Q: How can an antibody grip a mostly helical surface where charged side chains lie among leucines and a tyrosine? The target is BolA-like protein 2 from Cyclorrhapha, and the binder is an Fv, numbered sequentially along each chain.

Target: MTQPNNRPGFITNSRLVPPAHTFGKKKTPKMSKYTAKYLEDKLKEQLQAQHVQVTDESDGCGGKFSVVIVSEAFKNKTLLQKHRLVNSTLAEELKEIHAFSQKSYTPEEWEKVQQQQQ

Starting Fv: VH: QVQLVQSGAEVKKPGASVKVSCKASGYTFILFDMEWVRQAPRQGLEWMGEIFPRDGSTRLNQKFKDRVTMTRDTSTSTVYMELSSLRSEDTAVYYCARQNIVIGFDYWGQGTLVTVSS VL: DIVMTQTPLSLSVTPGQPASISCRSSQSLDEEDEDIKLYWYLHKPGQPPQLLIYEVSNRASGVPDRFSGSGSGTDFTLKISRVEAEDVGVYYCMQYRDGTYTFGGGTKVEIK

A model of the two together, with the target as the first chain:
Amino acid sequence: MTQPNNRPGFITNSRLVPPAHTFGKKKTPKMSKYTAKYLEDKLKEQLQAQHVQVTDESDGCGGKFSVVIVSEAFKNKTLLQKHRLVNSTLAEELKEIHAFSQKSYTPEEWEKVQQQQQ
Amino acid sequence: QVQLVQSGAEVKKPGASVKVSCKASGYTFILFDMEWVRQAPRQGLEWMGEIFPRDGSTRLNQKFKDRVTMTRDTSTSTVYMELSSLRSEDTAVYYCARQNIVIGFDYWGQGTLVTVSS
Amino acid sequence: DIVMTQTPLSLSVTPGQPASISCRSSQSLDEEDEDIKLYWYLHKPGQPPQLLIYEVSNRASGVPDRFSGSGSGTDFTLKISRVEAEDVGVYYCMQYRDGTYTFGGGTKVEIK
């Protein structure tokens, strides 16, 4: 009898990738040594952000995060450029994080988002 | 206010080592890389390497890799650069600078003159 | 490593007149869908270096609008529209690519 695979966490960069199969061994999920608070503080100070919210989506294991960031540093940047800036800011941390998603706004874009939620 | 305050001038003989300190204040020390840059007399600026104070990891200019050691003390918010096997061409002013991912080296220490002479 | 070449080596400028400093890289600094990592610093006598321009053309906080940067590829320029006495010092360009920072050789600006 074969055991079900235990797979690594989410695939980074939000691209569609076929599921991988692992064979025959249980593995303990790797826990990230980075907390949501650490990531919030780094993003806030490095990008001089007005607002940062980091959510640990891995039930405290630190392998999956989503972030919302509001900063003037995103002004005049395309979506791809915003994503690359955030990824560059967390380049070392992302070596340990299995899944990372971001929503990056200028302050002007953020106001529009908040108005739509009312 | 961000400040970087370096240790005082040193005179060394060839073959000795020198350890220069850089004390940071006015920001969250562990969130920013610290860079080391030197300037020999009548020469331009030369990047030596960087340290990330949170975990002490470094990236070094290959020119200096075998002779330079960078360390930090998070309890005093201080980084150190030690250059060993000193030569006369190592006579220079040594600067620390804080790295910001968007704007580059935004704050600099006052510089430390190291003179290597017999 | 990318070599950064600045010209001229020195400038002697009448107060109120423009100045232009060139920085040329040995390889293109253009990157697809990324900002060009080119910076300008001023090293005034008796002070540490200070940032003037980041990412080719953006002025750092507190930098007067008489300073402007431009360029792409291998050719970059810093312009001072009207040189003032406080602008005296040595100007350096700096690039970042592939984990390495490289400075230009510097341009000394003096008032005549």

A: It has to cover nonpolar surface while leaving polar groups with partners or water. All the structures and binding effects described here are computed by a model, not measured.

Q: Light-chain Asp33 rests against target Leu80. What does Asp33→Gln do?

A: It is expected to hurt. The variant cannot be placed reliably, so any role for the lost charge is only an inference.

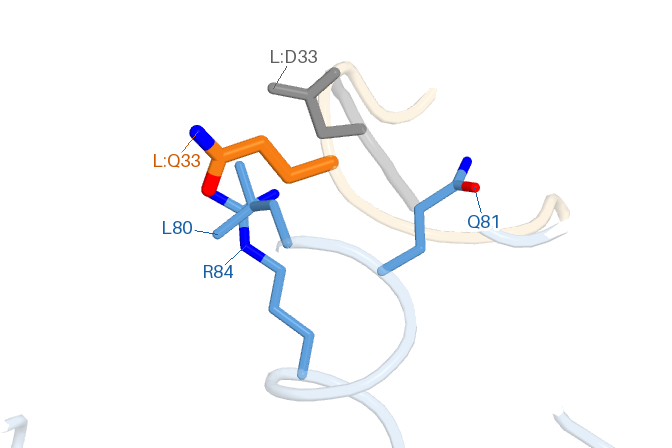
Light-chain Asp33→Gln is overlaid on the parent pose near target Leu80 and Arg84, with the old side chain gray, the new orange and target residues blue. Each close-up shows one of several predicted models, with close polar atoms joined by dashes; the description keeps to bonds found in a majority of the models.

Q: What about heavy-chain Leu31→Phe + light-chain Glu55→Arg? The leucine lies against target Tyr38, Asp41, Lys42 and Glu45, and the glutamate pairs with target Lys77.

A: Predicted affinity rises, and this becomes the parent sequence. Phe31 keeps the same neighbours, Arg55 has no steady partner, and heavy-chain Phe52 leaves target Lys42. The ring may cover its patch better, though this trial cannot separate the mutations.

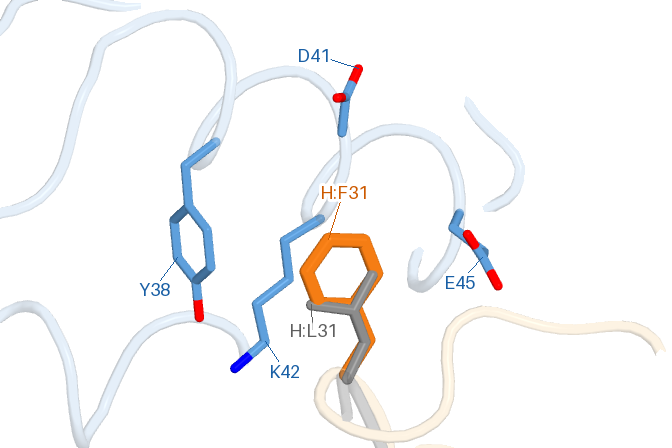
Heavy-chain Leu31→Phe is shown with target Tyr38, Asp41, Lys42 and Glu45.

Q: Heavy-chain Tyr27 grazes target Glu45, while Phe32 meets target Glu45 and Gln46. How does Tyr27→His + Phe32→Leu fare?

A: It ranks far lower. No dependable pose emerges to show which aromatic residue is missed.

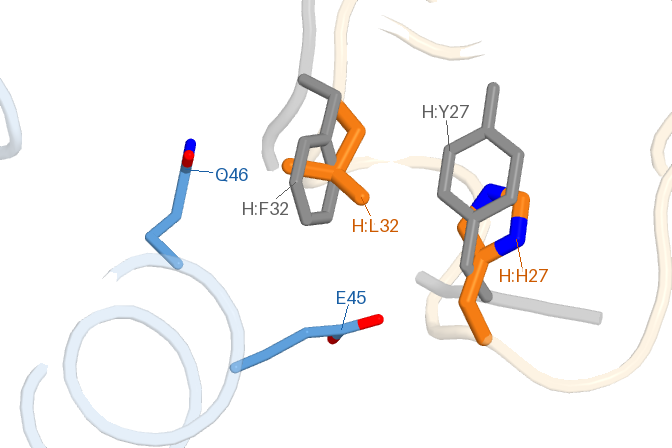
Heavy-chain Tyr27→His + Phe32→Leu is shown with target Glu45 and Gln46.

Q: And heavy-chain Gly56→Gln, where there is no lasting target contact?

A: The ranking hardly moves, so the parent sequence stays. The pose shifts and light-chain Glu32 loses its backbone hydrogen bond to target Arg84, but the glutamine seems too distant to contribute.

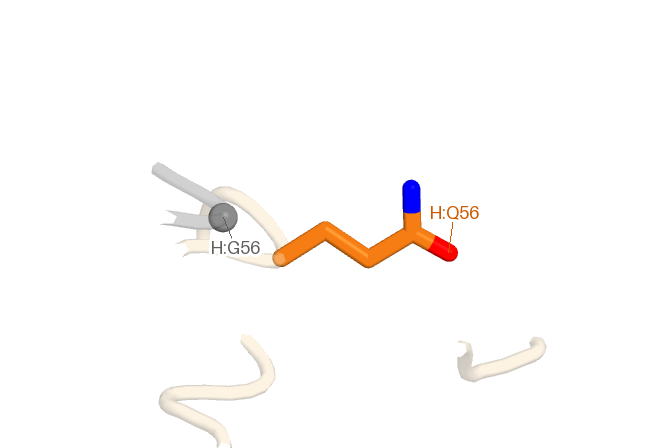
Heavy-chain Gly56→Gln has no target residue near enough to draw.

Q: Heavy-chain Arg54 touches target Tyr34 and hydrogen-bonds to target Tyr38. What of heavy-chain Tyr27→Arg + Arg54→Leu, which also replaces the tyrosine grazing target Glu45?

A: It is much less likely to bind, by the model, and its pose is uncertain. Leucine cannot supply arginine's hydrogen bond, but either mutation could be responsible.

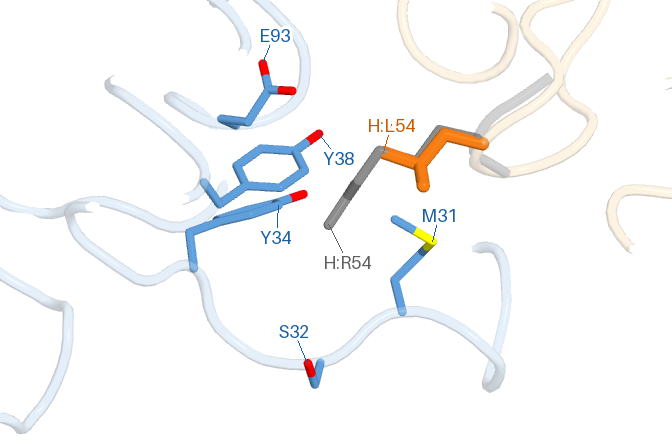
Heavy-chain Arg54→Leu is overlaid on the parent pose near target Tyr34, Tyr38 and Glu93.

Q: Heavy-chain Ser57 has no steady partner on the target. Does Ser57→Ala matter?

A: Predicted affinity is about level, and serine stays. The pose shifts, bringing heavy-chain Arg54 near the like charge of target Lys33, but alanine makes no lasting contact either, which may explain the tolerance.

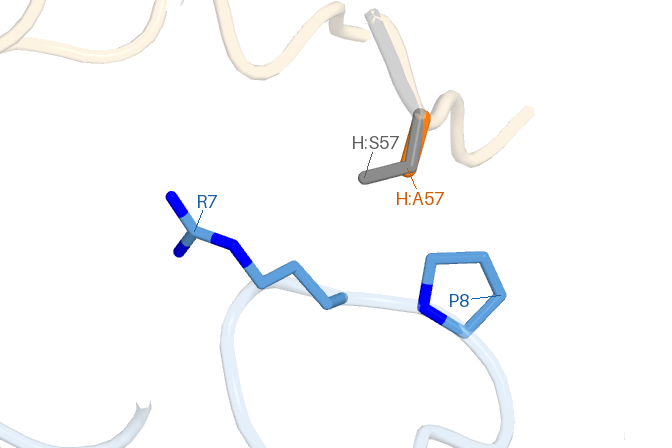
Heavy-chain Ser57→Ala is shown with target Arg7 and Pro8.

Q: What about heavy-chain Ile101→Leu + light-chain Glu34→Ala? The isoleucine touches target Gln46, Leu85 and Ser88, with a backbone hydrogen bond to Gln46, and the glutamate leans on target Arg84.

A: The pair underperforms in silico. In a shifted pose, Leu101 meets target Ser88 and Thr89, while Ala34 only brushes target Gln81 and Arg84. Lost packing at either position could account for the drop.

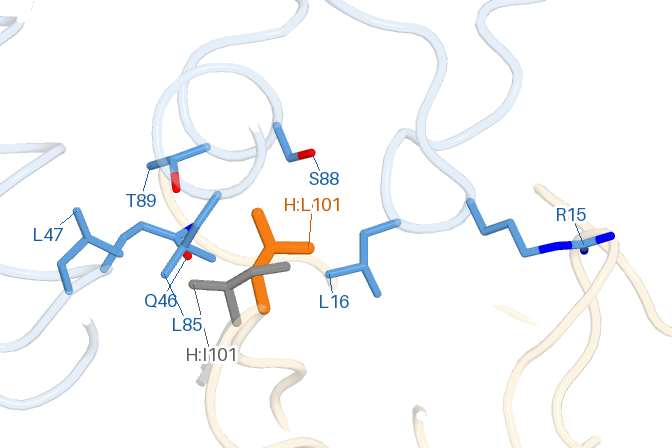
Heavy-chain Ile101→Leu is shown with target Gln46, Leu85, Ser88 and Thr89.

Q: Heavy-chain Ile103, in CDR-H3, makes no consistent target contact. What happens with Ile103→Leu?

A: Predicted affinity rises sharply, giving a new parent sequence. The pose adjusts and Leu103 settles against target Gln48, although heavy-chain Ile101 leaves target Ser88. Branching farther from the backbone probably lets leucine reach a surface its isomer misses.

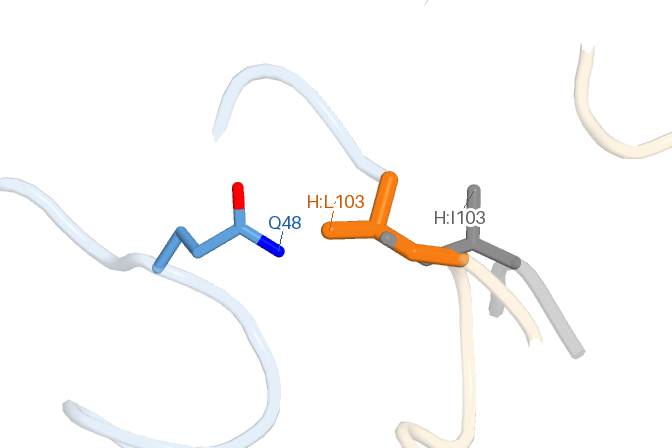
Heavy-chain Ile103→Leu is shown with target Gln48.

Q: And heavy-chain Phe32→Leu + Ile101→Arg? The ring contacts target Glu45 and Gln46, and the isoleucine contacts target Gln46 and Leu85.

A: This is expected to hurt badly. Arg101 hydrogen-bonds to target Ser88 and Thr89, but the binder moves, separating heavy-chain Phe31 from target Glu45 and heavy-chain Val102 from target Leu85. The added polar contacts apparently fail to repay the disturbed packing.

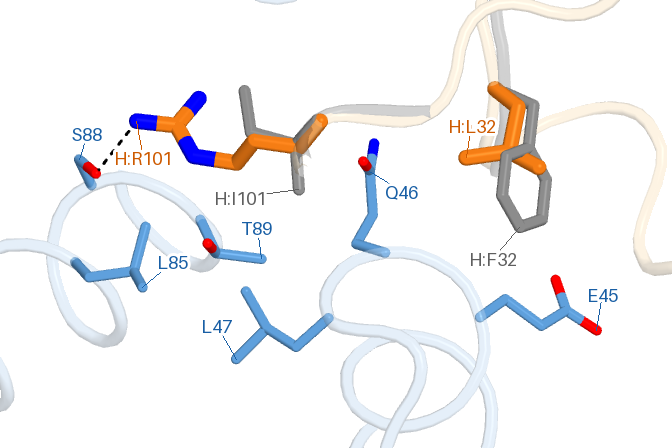
Heavy-chain Phe32→Leu + Ile101→Arg is shown with target Glu45, Gln46, Leu85, Ser88 and Thr89.

Q: Light-chain Arg55 has no steady target partner. What does reverting it with Arg55→Glu do?

A: It ranks higher and is carried forward. Glu55 regains its salt bridge to target Lys77, and in the shifted pose light-chain Glu34 pairs with target Arg84. An acid plausibly suits this basic patch, which suggests that heavy-chain Phe31 drives the earlier joint gain.

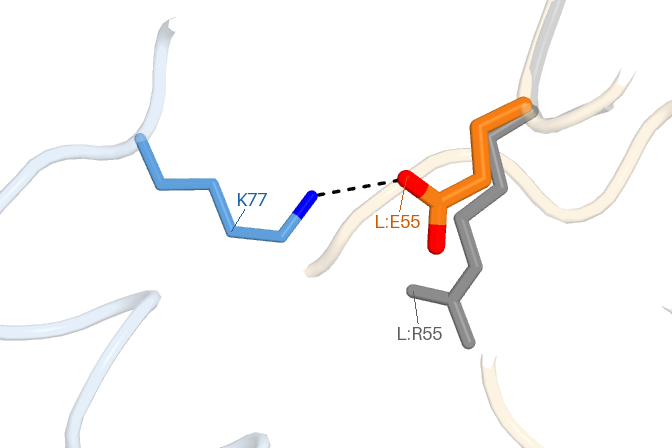
Light-chain Arg55→Glu is shown with target Lys77.

Q: Heavy-chain Arg59 hydrogen-bonds to target Asn5, and heavy-chain Phe32 still covers target Glu45 and Gln46. How does Phe32→Gly + Arg59→Asn compare?

A: It roughly ties and is not kept. Gly32 just skims target Gln46, and Asn59 has no lasting contact. As the pose moves, heavy-chain Asn100 and Ile101 reach target Gln48 and Thr89 respectively, perhaps offsetting the losses.

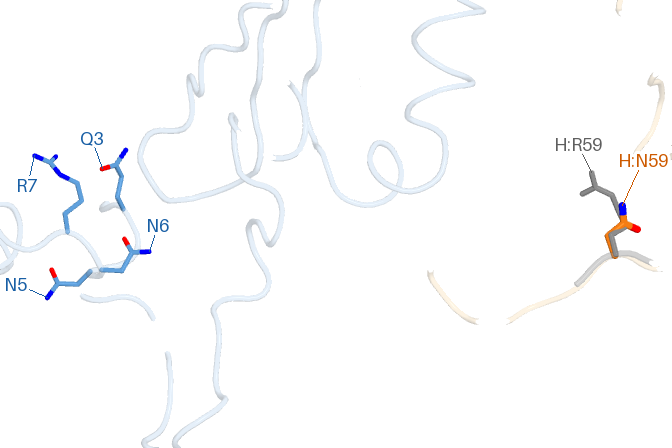
Heavy-chain Arg59→Asn is shown with target Gln3, Asn5, Asn6 and Arg7.

Q: What about heavy-chain Phe32→Ser + Phe52→Asn, removing that same ring and another that only brushes target Glu92?

A: It outperforms the parent sequence in silico and replaces it. The pose shifts, Ser32 hydrogen-bonds to target Gln46, and Asn52 has no steady partner. A small hydroxyl may suit the glutamine's amide, but neither mutation is tested alone.

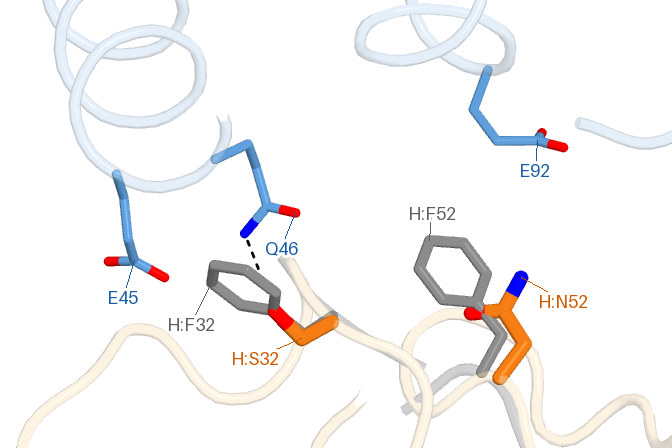
Heavy-chain Phe32→Ser + Phe52→Asn is shown with target Glu45, Gln46 and Glu92.

Q: Heavy-chain Phe31 spans target Tyr38, Asp41, Lys42 and Glu45. What does Phe31→Leu do by itself?

A: Predicted affinity falls. Leucine touches the same residues, but heavy-chain Thr28 loses its hydrogen bonding to target Glu45. The broader ring probably fits this helix face better and helps seat CDR-H1.

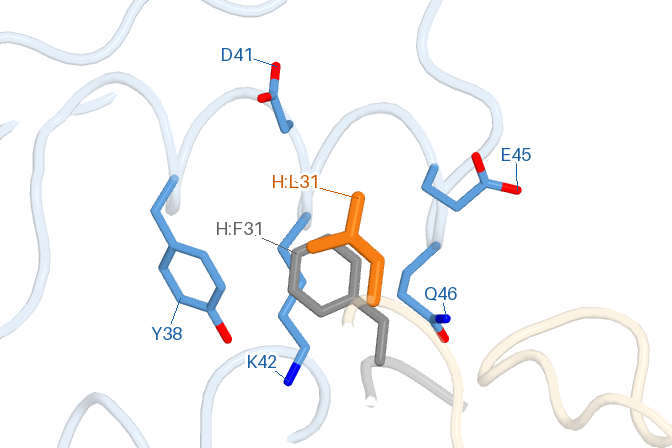
Heavy-chain Phe31→Leu is shown with target Tyr38, Asp41, Lys42, Glu45 and Gln46.

Q: And heavy-chain Phe31→Gln, on the same patch?

A: That ranks far lower. Glutamine hydrogen-bonds to the backbone of target Tyr38 and Lys42, but no longer lies against Asp41 or Glu45. In the altered pose, heavy-chain Thr28 and Val102 lose target Glu45 and Leu85 respectively. This position seems to need nonpolar bulk, which can rest on the carbon stems of charged side chains.

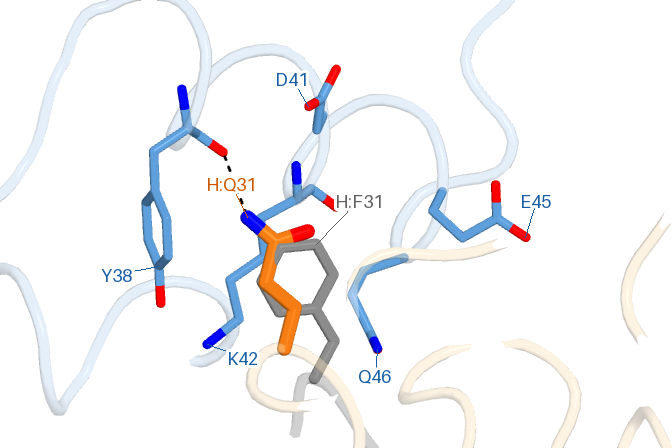
Heavy-chain Phe31→Gln is shown with target Tyr38, Asp41, Lys42, Glu45 and Gln46.

Q: Light-chain Asp33 contacts target Leu80 and Arg84, and light-chain Tyr96 grazes target Thr2. What comes of Asp33→Glu + Tyr96→Trp?

A: Expected binding is essentially unchanged, so the parent sequence stands. Glu33 keeps those contacts and adds a hydrogen bond to target Thr78, while Trp96 finds no steady partner. Keeping the charge may explain why glutamate is tolerated where glutamine is not.

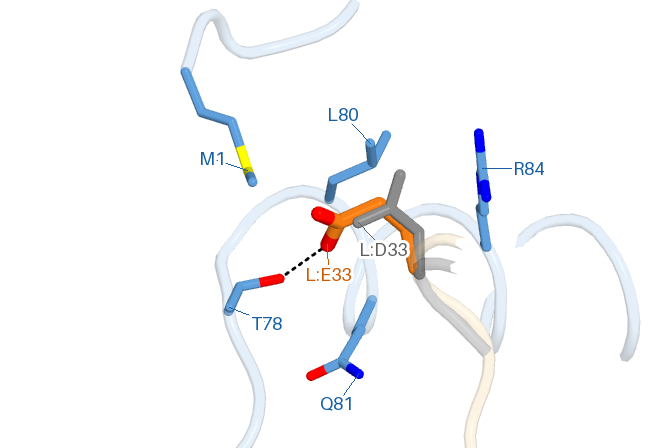
Light-chain Asp33→Glu is shown with target Thr78, Leu80 and Arg84.

Q: What about heavy-chain Ser32→Leu + light-chain Asp35→Leu? The serine hydrogen-bonds to target Gln46, and the aspartate forms a salt bridge with target Lys77.

A: The variant is less likely to bind, by the model. Leu32 rests on target Gln46, and Leu35 on target Lys77 and Gln81. Both trade a polar bond for simple packing, and either trade could be the cost.

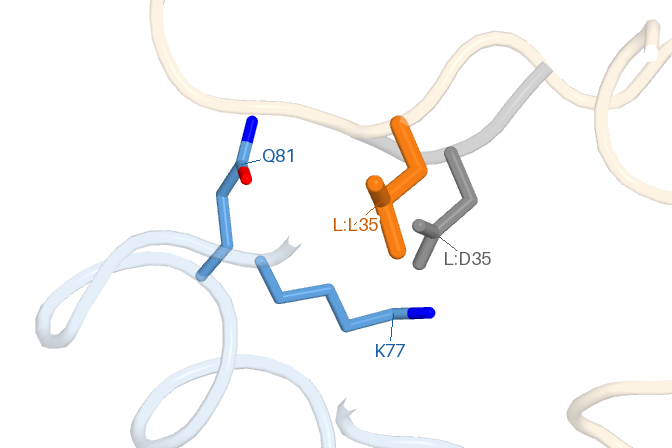
Light-chain Asp35→Leu is shown with target Lys77 and Gln81.

Q: Which design ranks highest overall?

A: The one carrying heavy-chain Leu31→Phe + Phe32→Ser + Phe52→Asn + Ile103→Leu, with the starting light chain. It ranks far above the start, and its interface is confidently predicted.

Its sequence: VH: QVQLVQSGAEVKKPGASVKVSCKASGYTFIFSDMEWVRQAPRQGLEWMGEINPRDGSTRLNQKFKDRVTMTRDTSTSTVYMELSSLRSEDTAVYYCARQNIVLGFDYWGQGTLVTVSS VL: DIVMTQTPLSLSVTPGQPASISCRSSQSLDEEDEDIKLYWYLHKPGQPPQLLIYEVSNRASGVPDRFSGSGSGTDFTLKISRVEAEDVGVYYCMQYRDGTYTFGGGTKVEIK

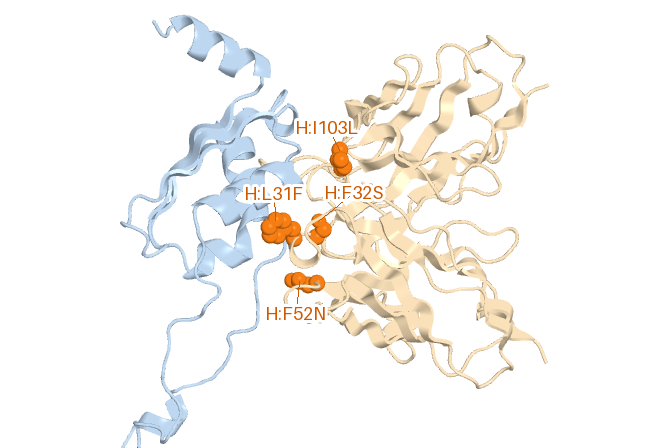
The final complex shows the target pale blue and the binder pale orange, with side chains that differ from the start as orange spheres.

Q: So what does this target want from a binder?

A: The predictions favor an aromatic ring at heavy-chain 31, across the target helix from Tyr38 to Glu45, flanked by heavy-chain Thr28 and Ser32 hydrogen-bonding to target Glu45 and Gln46. The support for serine comes only from paired mutations. In heavy-chain CDR-H3 they favor aliphatic side chains, with Ile101 and Val102 against target Leu85 and leucine at 103 reaching target Gln48. On the light chain they favor acids at 33, 34, 35 and 55, facing target Lys77 and Arg84.

They disfavor leucine and especially glutamine at heavy-chain 31, glutamine at light-chain 33 and arginine at light-chain 55. Leucine at heavy-chain 32 and replacements of heavy-chain Tyr27, Arg54 or Ile101 also look risky, though each appears only in pairs. Extra hydrogen bonds are a poor bargain in these models when they come with lost packing.